The target was ribose 5-phosphate isomerase B from Actinomycetota.

Target sequence: MRIAIAADHNGVALKAGLITWLRAQGHQVEDRGTDSDALVVDYPLLCADICRRVVDGQADRAIMVGGSGMGETVACNKVRGIRAGLCTDLFHARISRANNDANVLVLGAKVLAAEQAREITELWLDTRFTGGPHQRRLDQIAALERGEPLG

Starting minibinder sequence: MKVEIKKRLTEKEILKIAKEYLKSKGYNLEQVEIEYGETGNILFFDEDDNLLIKVKNFEDKTIITYYD

Here is the predicted structure of the unmutated complex.
Amino acid sequence: MRIAIAADHNGVALKAGLITWLRAQGHQVEDRGTDSDALVVDYPLLCADICRRVVDGQADRAIMVGGSGMGETVACNKVRGIRAGLCTDLFHARISRANNDANVLVLGAKVLAAEQAREITELWLDTRFTGGPHQRRLDQIAALERGEPLG
Amino acid sequence: MKVEIKKRLTEKEILKIAKEYLKSKGYNLEQVEIEYGETGNILFFDEDDNLLIKVKNFEDKTIITYYD
């Protein structure tokens, strides 16, 4: 799978470990920065970059690693066509994919140990979108995104 | 979380091991959902979408992860 990944200064180490593991699993992983935890970076710039790669079809999925992941989730979900899921456990990983067809995974380096992040990421990438009634709700979310009235 | 590493298992062997384990833990097998993931794992869920077992096959081994 083609994956774009980024982290702010809080997530550099967790991102590095995920890249190594994802590449060992056979994924094509593009690291979009940041490379150093010595400098504070503005996470919305990183979010916009990896989200654009998904929207433009250059990546199948994106992963954003922040401190808590809360701000990154807000930022990613402002990009039209993006459904970002902040996942803190395996239940979130399954639901964000199965029900919400999330195309961006957000992880909090201050929340997750490396093993937890790998388990969440593996399940998230492995889970299929269920479709059915979930598609109708996604269509409603897309209408909200366009500024259209619901129902 | 418990991990077992075994010599490569067939799908039938995997299903047998997983179902026997879940039955021994008191699960109603009719309420266990089995899914074949996009990246090749065999996944076992309860009716509330909790992951119970993940099975990953490699050329020479099978890794079984139990979540409880």

Every structure and binding outcome described here was computed, and none was measured.

The first trial assessed binder Phe45 to Tyr, and the predicted effect was detrimental. Phe45, on strand 3, lay against target Arg94. Tyrosine kept that contact and added a hydrogen bond to the same arginine, but binder Thr39 lost its packing against target Leu125. The new bond may not have repaid the cost of accommodating a hydroxyl. The starting design remained the incumbent.

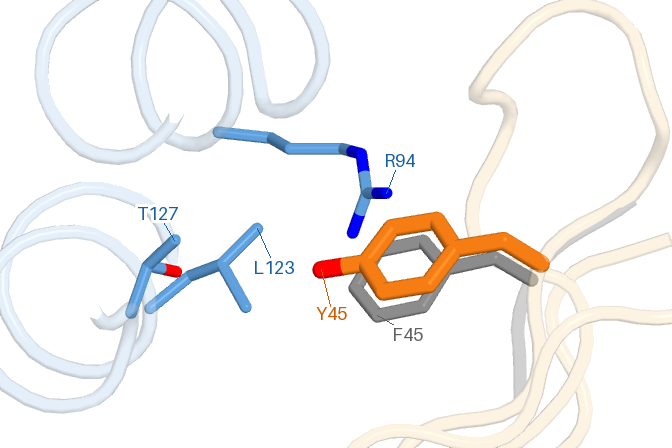
Binder Phe45 to Tyr, with the old side chain in gray, the new one in orange, and target Arg94, Leu123 and Thr127 in blue. In every panel, a dashed line is a polar contact in that particular model; some don't hold up in repeat predictions, and the text doesn't count them.

For Asn41 to Asp, Leu51 to Ala and Lys56 to Leu in the binder, the predicted binding verdict was much worse. In the incumbent, loop residues Asn41 and Leu51 had respectively hydrogen-bonded to target Asp126 and rested on target Leu123, while Lys56 on strand 4 engaged target Gln25 and Glu122. The variant could not be placed reliably on the target. Setting a carboxylate beside Asp126, shrinking a hydrophobic side chain and removing a salt bridge could each have contributed.

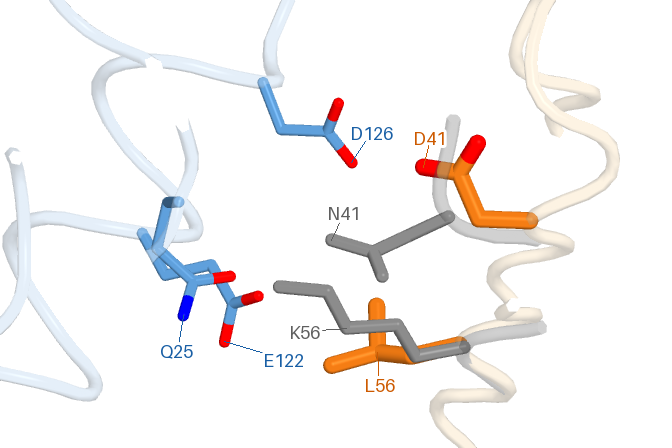
Binder Lys56 to Leu and Asn41 to Asp, overlaid on the incumbent's pose, with target Gln25, Glu122 and Asp126.

Binder Asn50 to Phe was of interest because it left predicted binding about the same. The loop asparagine only grazed target Phe91, whereas phenylalanine packed against it. This aromatic contact brought no clear advantage on its own, and the change was not kept.

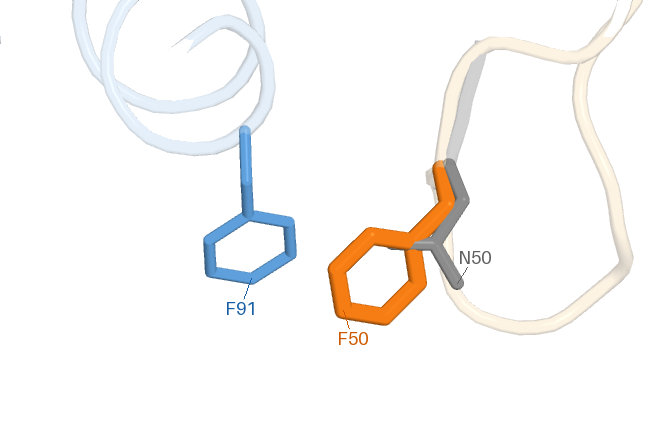
Binder Asn50 to Phe beside target Phe91.

The next trial assessed binder Leu29 to Ile with Thr39 to Ser, and the computed verdict was detrimental. Loop position 29 had no persistent target contact in either form. Serine at loop position 39 preserved the hydrogen bonds to target Asp126 but, lacking threonine's methyl group, no longer packed against that residue or target Leu125. The lost packing was a possible cause, although an effect of Ile29 within the binder could not be excluded.

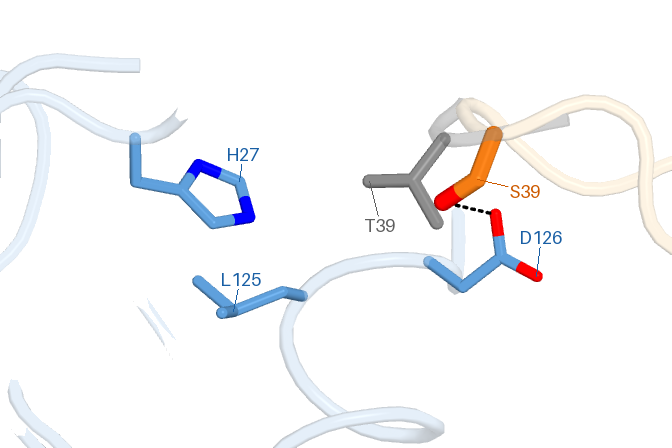
Binder Thr39 to Ser with target His27, Leu125 and Asp126.

With Leu43 to Tyr, Asp49 to Gln and Asn50 to Phe in the binder, predicted binding improved. On strand 3, Tyr43 retained leucine's contact with target Leu123 and also reached target Asp126, adding packing and a hydrogen bond. In the loop, Gln49 exchanged a salt bridge with target Arg94 for hydrogen bonds to target Arg94 and Asn99. It still lay against target Ile95 but no longer against Arg94 or Phe91, and binder Phe50 now covered the latter.

Elsewhere, binder Lys2 gained a salt bridge to target Glu115, while binder Glu38 lost its salt bridge to target Arg128 and part of its contact with Asp126. Since Phe50 alone had been neutral, the gain probably required at least one of the other changes. All three were carried forward in the new incumbent.

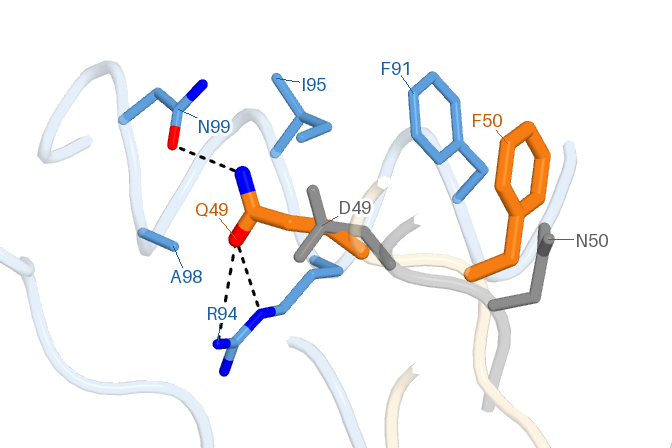
Binder Asp49 to Gln and Asn50 to Phe with target Phe91, Arg94, Ile95, Ala98 and Asn99.

Binder Asn28 to Asp merited a look because it scarcely moved predicted binding. Neither side chain at this loop position made lasting contact with the target, so the added charge apparently had no partner there. The incumbent was retained.

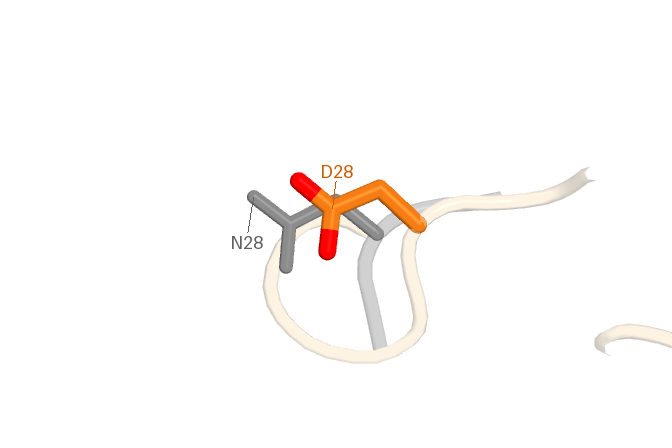
Binder Asn28 to Asp, with no target residue near enough to be drawn.

The variant combining binder Glu38 to Arg and Gln49 to Met was evaluated, and the prediction was unfavorable. Arg38 kept the loop's backbone hydrogen bond to target Asp126, added another, and packed against target Met1, Asp126 and Arg128, but it brought positive charge close to target Arg61 and Arg97. Met49 lay against target Phe91, Arg94 and Ile95 without glutamine's hydrogen bonds. Binder Asn41 also switched its hydrogen bond from target Glu122 to Asp126. Charge repulsion, the lost polar contacts or both may have outweighed the extra packing.

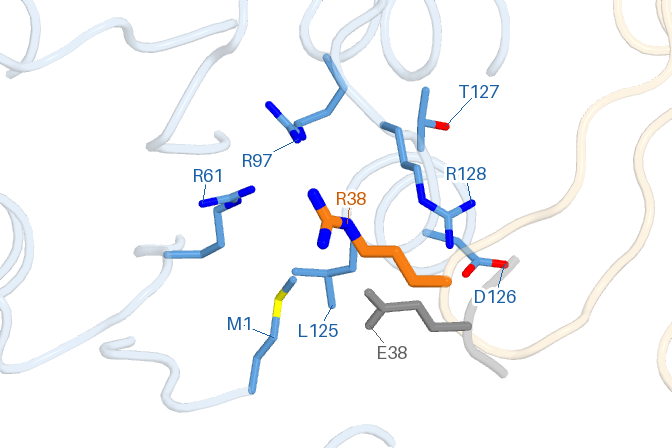
Binder Glu38 to Arg with target residues including Met1, Arg61, Arg97, Asp126 and Arg128.

For Thr39 to Ser alone in the binder, the predicted binding verdict was an improvement. Serine again kept the hydrogen bonds to target Asp126 while giving up packing against it, and binder Phe45 gained contact with target Leu123. Unlike in the starting design, Thr39 here had no contact with target Leu125 to lose. That difference, or the absence of the Leu29 change, might explain the contrast with the earlier trial. Ser39 entered the incumbent.

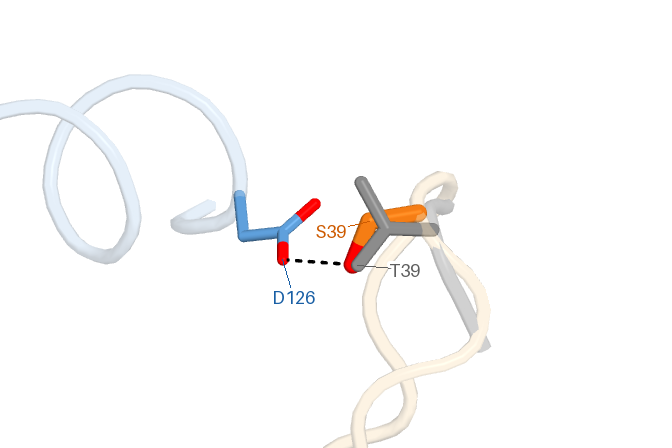
Binder Thr39 to Ser beside target Asp126.

Binder Glu38 to Gln with Lys54 to Gln was worth noting because it impaired predicted binding. Position 38 kept its backbone hydrogen bond to target Asp126. On strand 4, however, the salt bridges from Lys54 to target Glu119 and Glu122 gave way to a hydrogen bond with Glu122, and binder Lys56 stopped packing against that glutamate. Removing a positive charge from this acidic patch was the likelier cause, though it was not tested alone.

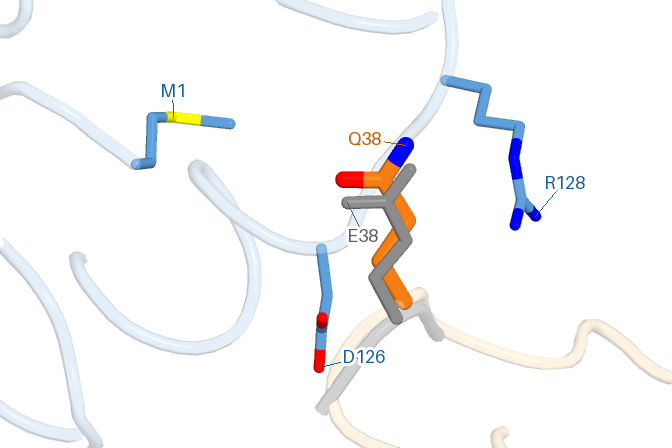
Binder Glu38 to Gln with target Met1, Asp126 and Arg128.

Binder Phe45 to Leu was assessed next, and the modelled effect was detrimental. The phenyl ring had spanned target Arg94 and Leu123, whereas leucine reached only Arg94. Salt bridges from binder Glu33 to target Arg94 and from binder Glu35 to target Arg128 also disappeared. Together with the tyrosine result, this suggested that the site suited an aromatic ring without a polar tip.

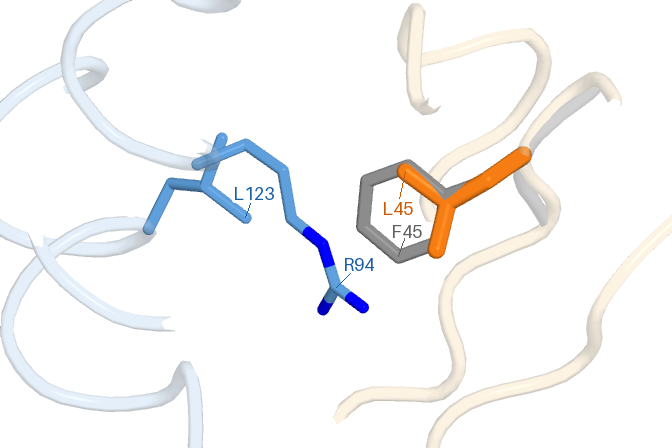
Binder Phe45 to Leu with target Arg94 and Leu123.

With Phe50 to Asp in the binder, predicted binding worsened greatly. Packing against target Phe91 dwindled to a marginal contact. Binder Lys2 and Glu35 lost their salt bridges to target Glu115 and Arg128, respectively, and binder Phe45 left target Leu123, although binder Glu38 regained contacts with target Asp126 and Arg128. Asparagine had been tolerated at position 50 in the starting design, so the penalty may have reflected the new charge, or a greater reliance on Phe50 once binder residue 49 no longer covered target Phe91.

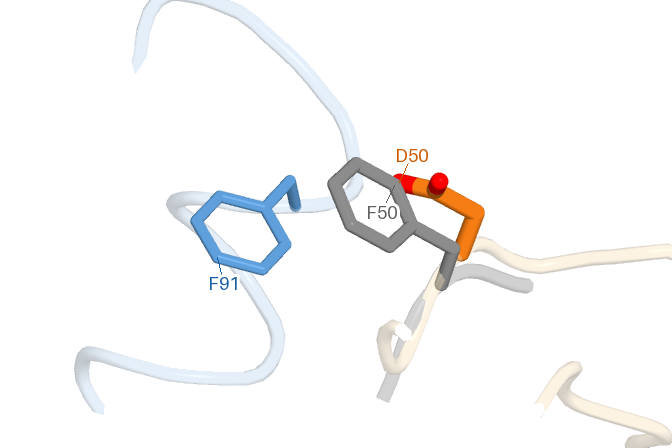
Binder Phe50 to Asp beside target Phe91.

Binder Glu33 to Lys with Gly37 to Pro was of interest because it improved predicted binding. On strand 2, Lys33 replaced a salt bridge to target Arg94 with a nearby like charge, which would ordinarily be unfavorable. In the loop, Pro37 packed against target Asp126, which glycine had hardly reached. Binder Asn41 gained a hydrogen bond to that aspartate and binder Glu38 lost one, while binder Glu35 and Tyr36 lost polar contacts with target Arg128. Proline may have helped by filling space and stiffening the loop, but neither change was isolated. Both passed into the incumbent.

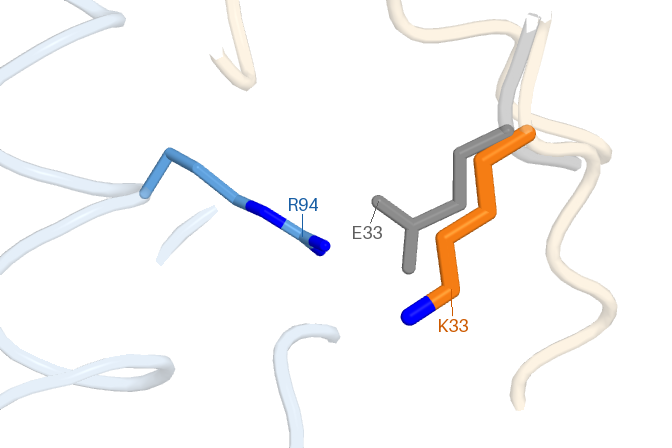
Binder Glu33 to Lys beside target Arg94.

The variant with binder Glu20 to Asp and Asp48 to Asn was evaluated, and the predicted effect was inconsequential. Position 20, on helix 1, had no stable target contact, and loop position 48 only brushed target Phe91 before and after. Neither change was adopted.

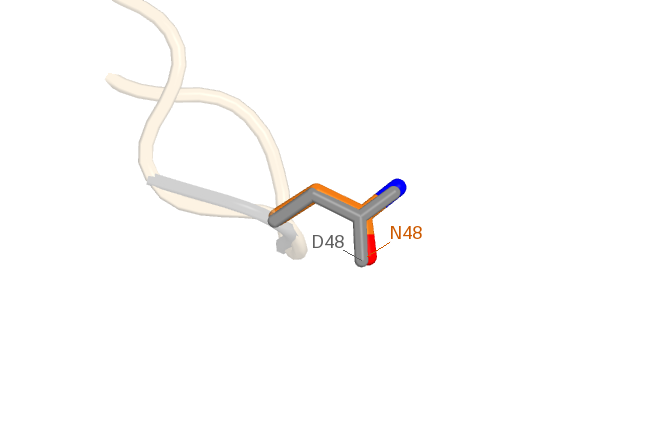
Binder Asp48 to Asn, with no target residue close enough to appear.

For Lys2 to Arg and Pro37 to Leu in the binder, the computed binding verdict was far worse. On strand 1, arginine failed to maintain lysine's salt bridge to target Glu115 despite having the same charge. Leu37 still lay against target Asp126, but hydrogen bonds from binder Ser39 to target Asp126 and from binder Asn41 to target Glu122 were lost. This was consistent with proline organizing the loop, although the missing salt bridge could also have mattered.

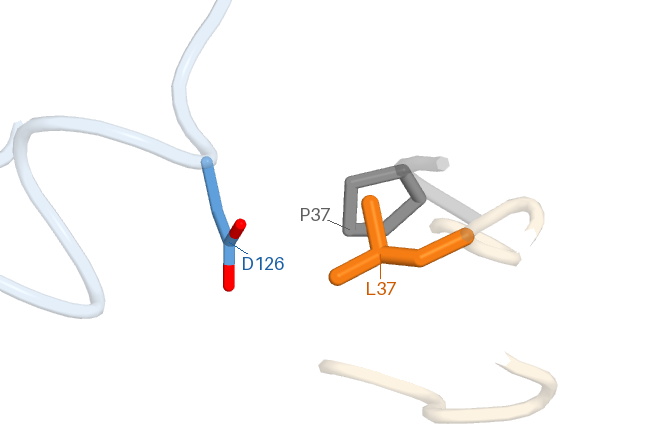
Binder Pro37 to Leu beside target Asp126.

Binder Ala18 to Gly with Asn57 to Ala merited a look because it left predicted binding essentially steady. These positions, on helix 1 and strand 4 respectively, made no sustained contact with the target in either design. The incumbent stood.

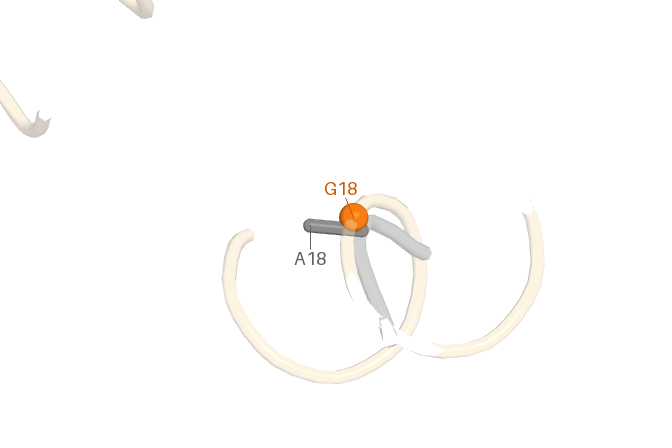
Binder Ala18 to Gly, with no target residue within drawing range.

Binder Asp48 to Asn was then assessed alone, and the computed verdict was inconsequential. Both side chains made only glancing contact with target Phe91, suggesting that charge at this peripheral position mattered little. The change was not kept.

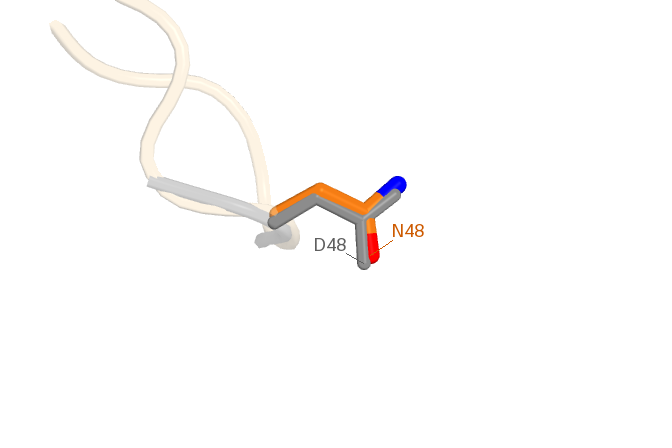
Binder Asp48 to Asn as a single change, with no target residue near enough to be shown.

With Glu35 to Arg in the binder, predicted binding worsened. On strand 2, the salt bridge from Glu35 to target Arg94 was replaced by a close approach of two positive charges, and binder Lys33 no longer lay near that arginine. Charge reversal had been accommodated at position 33 while Glu35 remained, so losing this remaining acidic partner plausibly accounted for the decline.

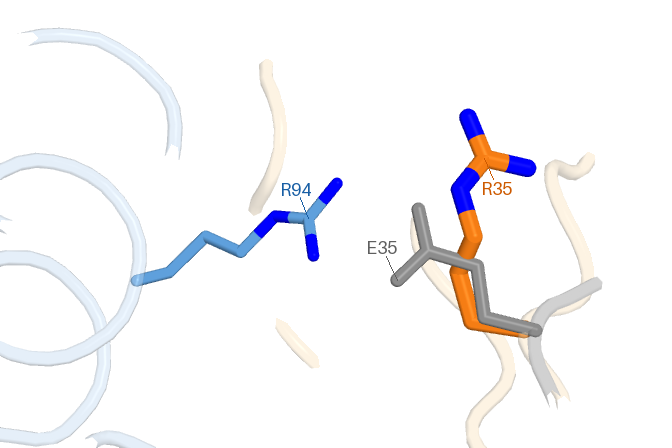
Binder Glu35 to Arg beside target Arg94.

The best design overall carried Glu33 to Lys, Gly37 to Pro, Thr39 to Ser, Leu43 to Tyr, Asp49 to Gln and Asn50 to Phe. It was predicted to bind far better than the starting design, and its interface was modelled with confidence.

Final sequence: MKVEIKKRLTEKEILKIAKEYLKSKGYNLEQVKIEYPESGNIYFFDEDQFLLIKVKNFEDKTIITYYD

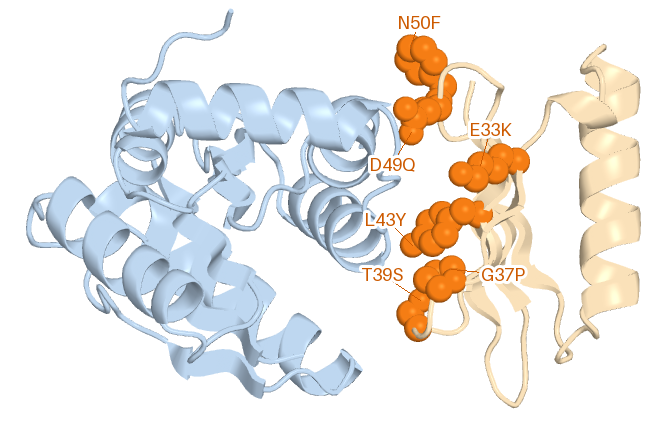
The whole final complex, with the target in pale blue, the binder in pale orange and the side chains that differ from the start as orange spheres.

Overall, the predictions favored a binder that laid aromatic side chains on the target's helices: Phe45 on target Arg94 and Leu123, Tyr43 on target Leu123 and Asp126, Phe50 on target Phe91, and the unvaried Tyr67 on target Leu90. Around these they favored complementary charges, with binder Lys2 facing target Glu115, binder Lys54 and Lys56 facing the target's Glu119 and Glu122 patch, and binder Glu35 facing target Arg94. The preferred design also offered neutral hydrogen-bonding groups, Gln49 to target Arg94 and Asn99, and Ser39 and Asn41 to target Asp126 from a loop containing Pro37.

The predictions disfavored tyrosine or leucine at binder position 45, aspartate at 50 and arginine at 35. Less certainly, because the changes came in combination, they disfavored replacing Pro37 or the salt-bridging lysines, shrinking Leu51, and placing arginine at 38, aspartate at 41 or methionine at 49. Changes confined to positions with little or no target contact offered no predicted gain.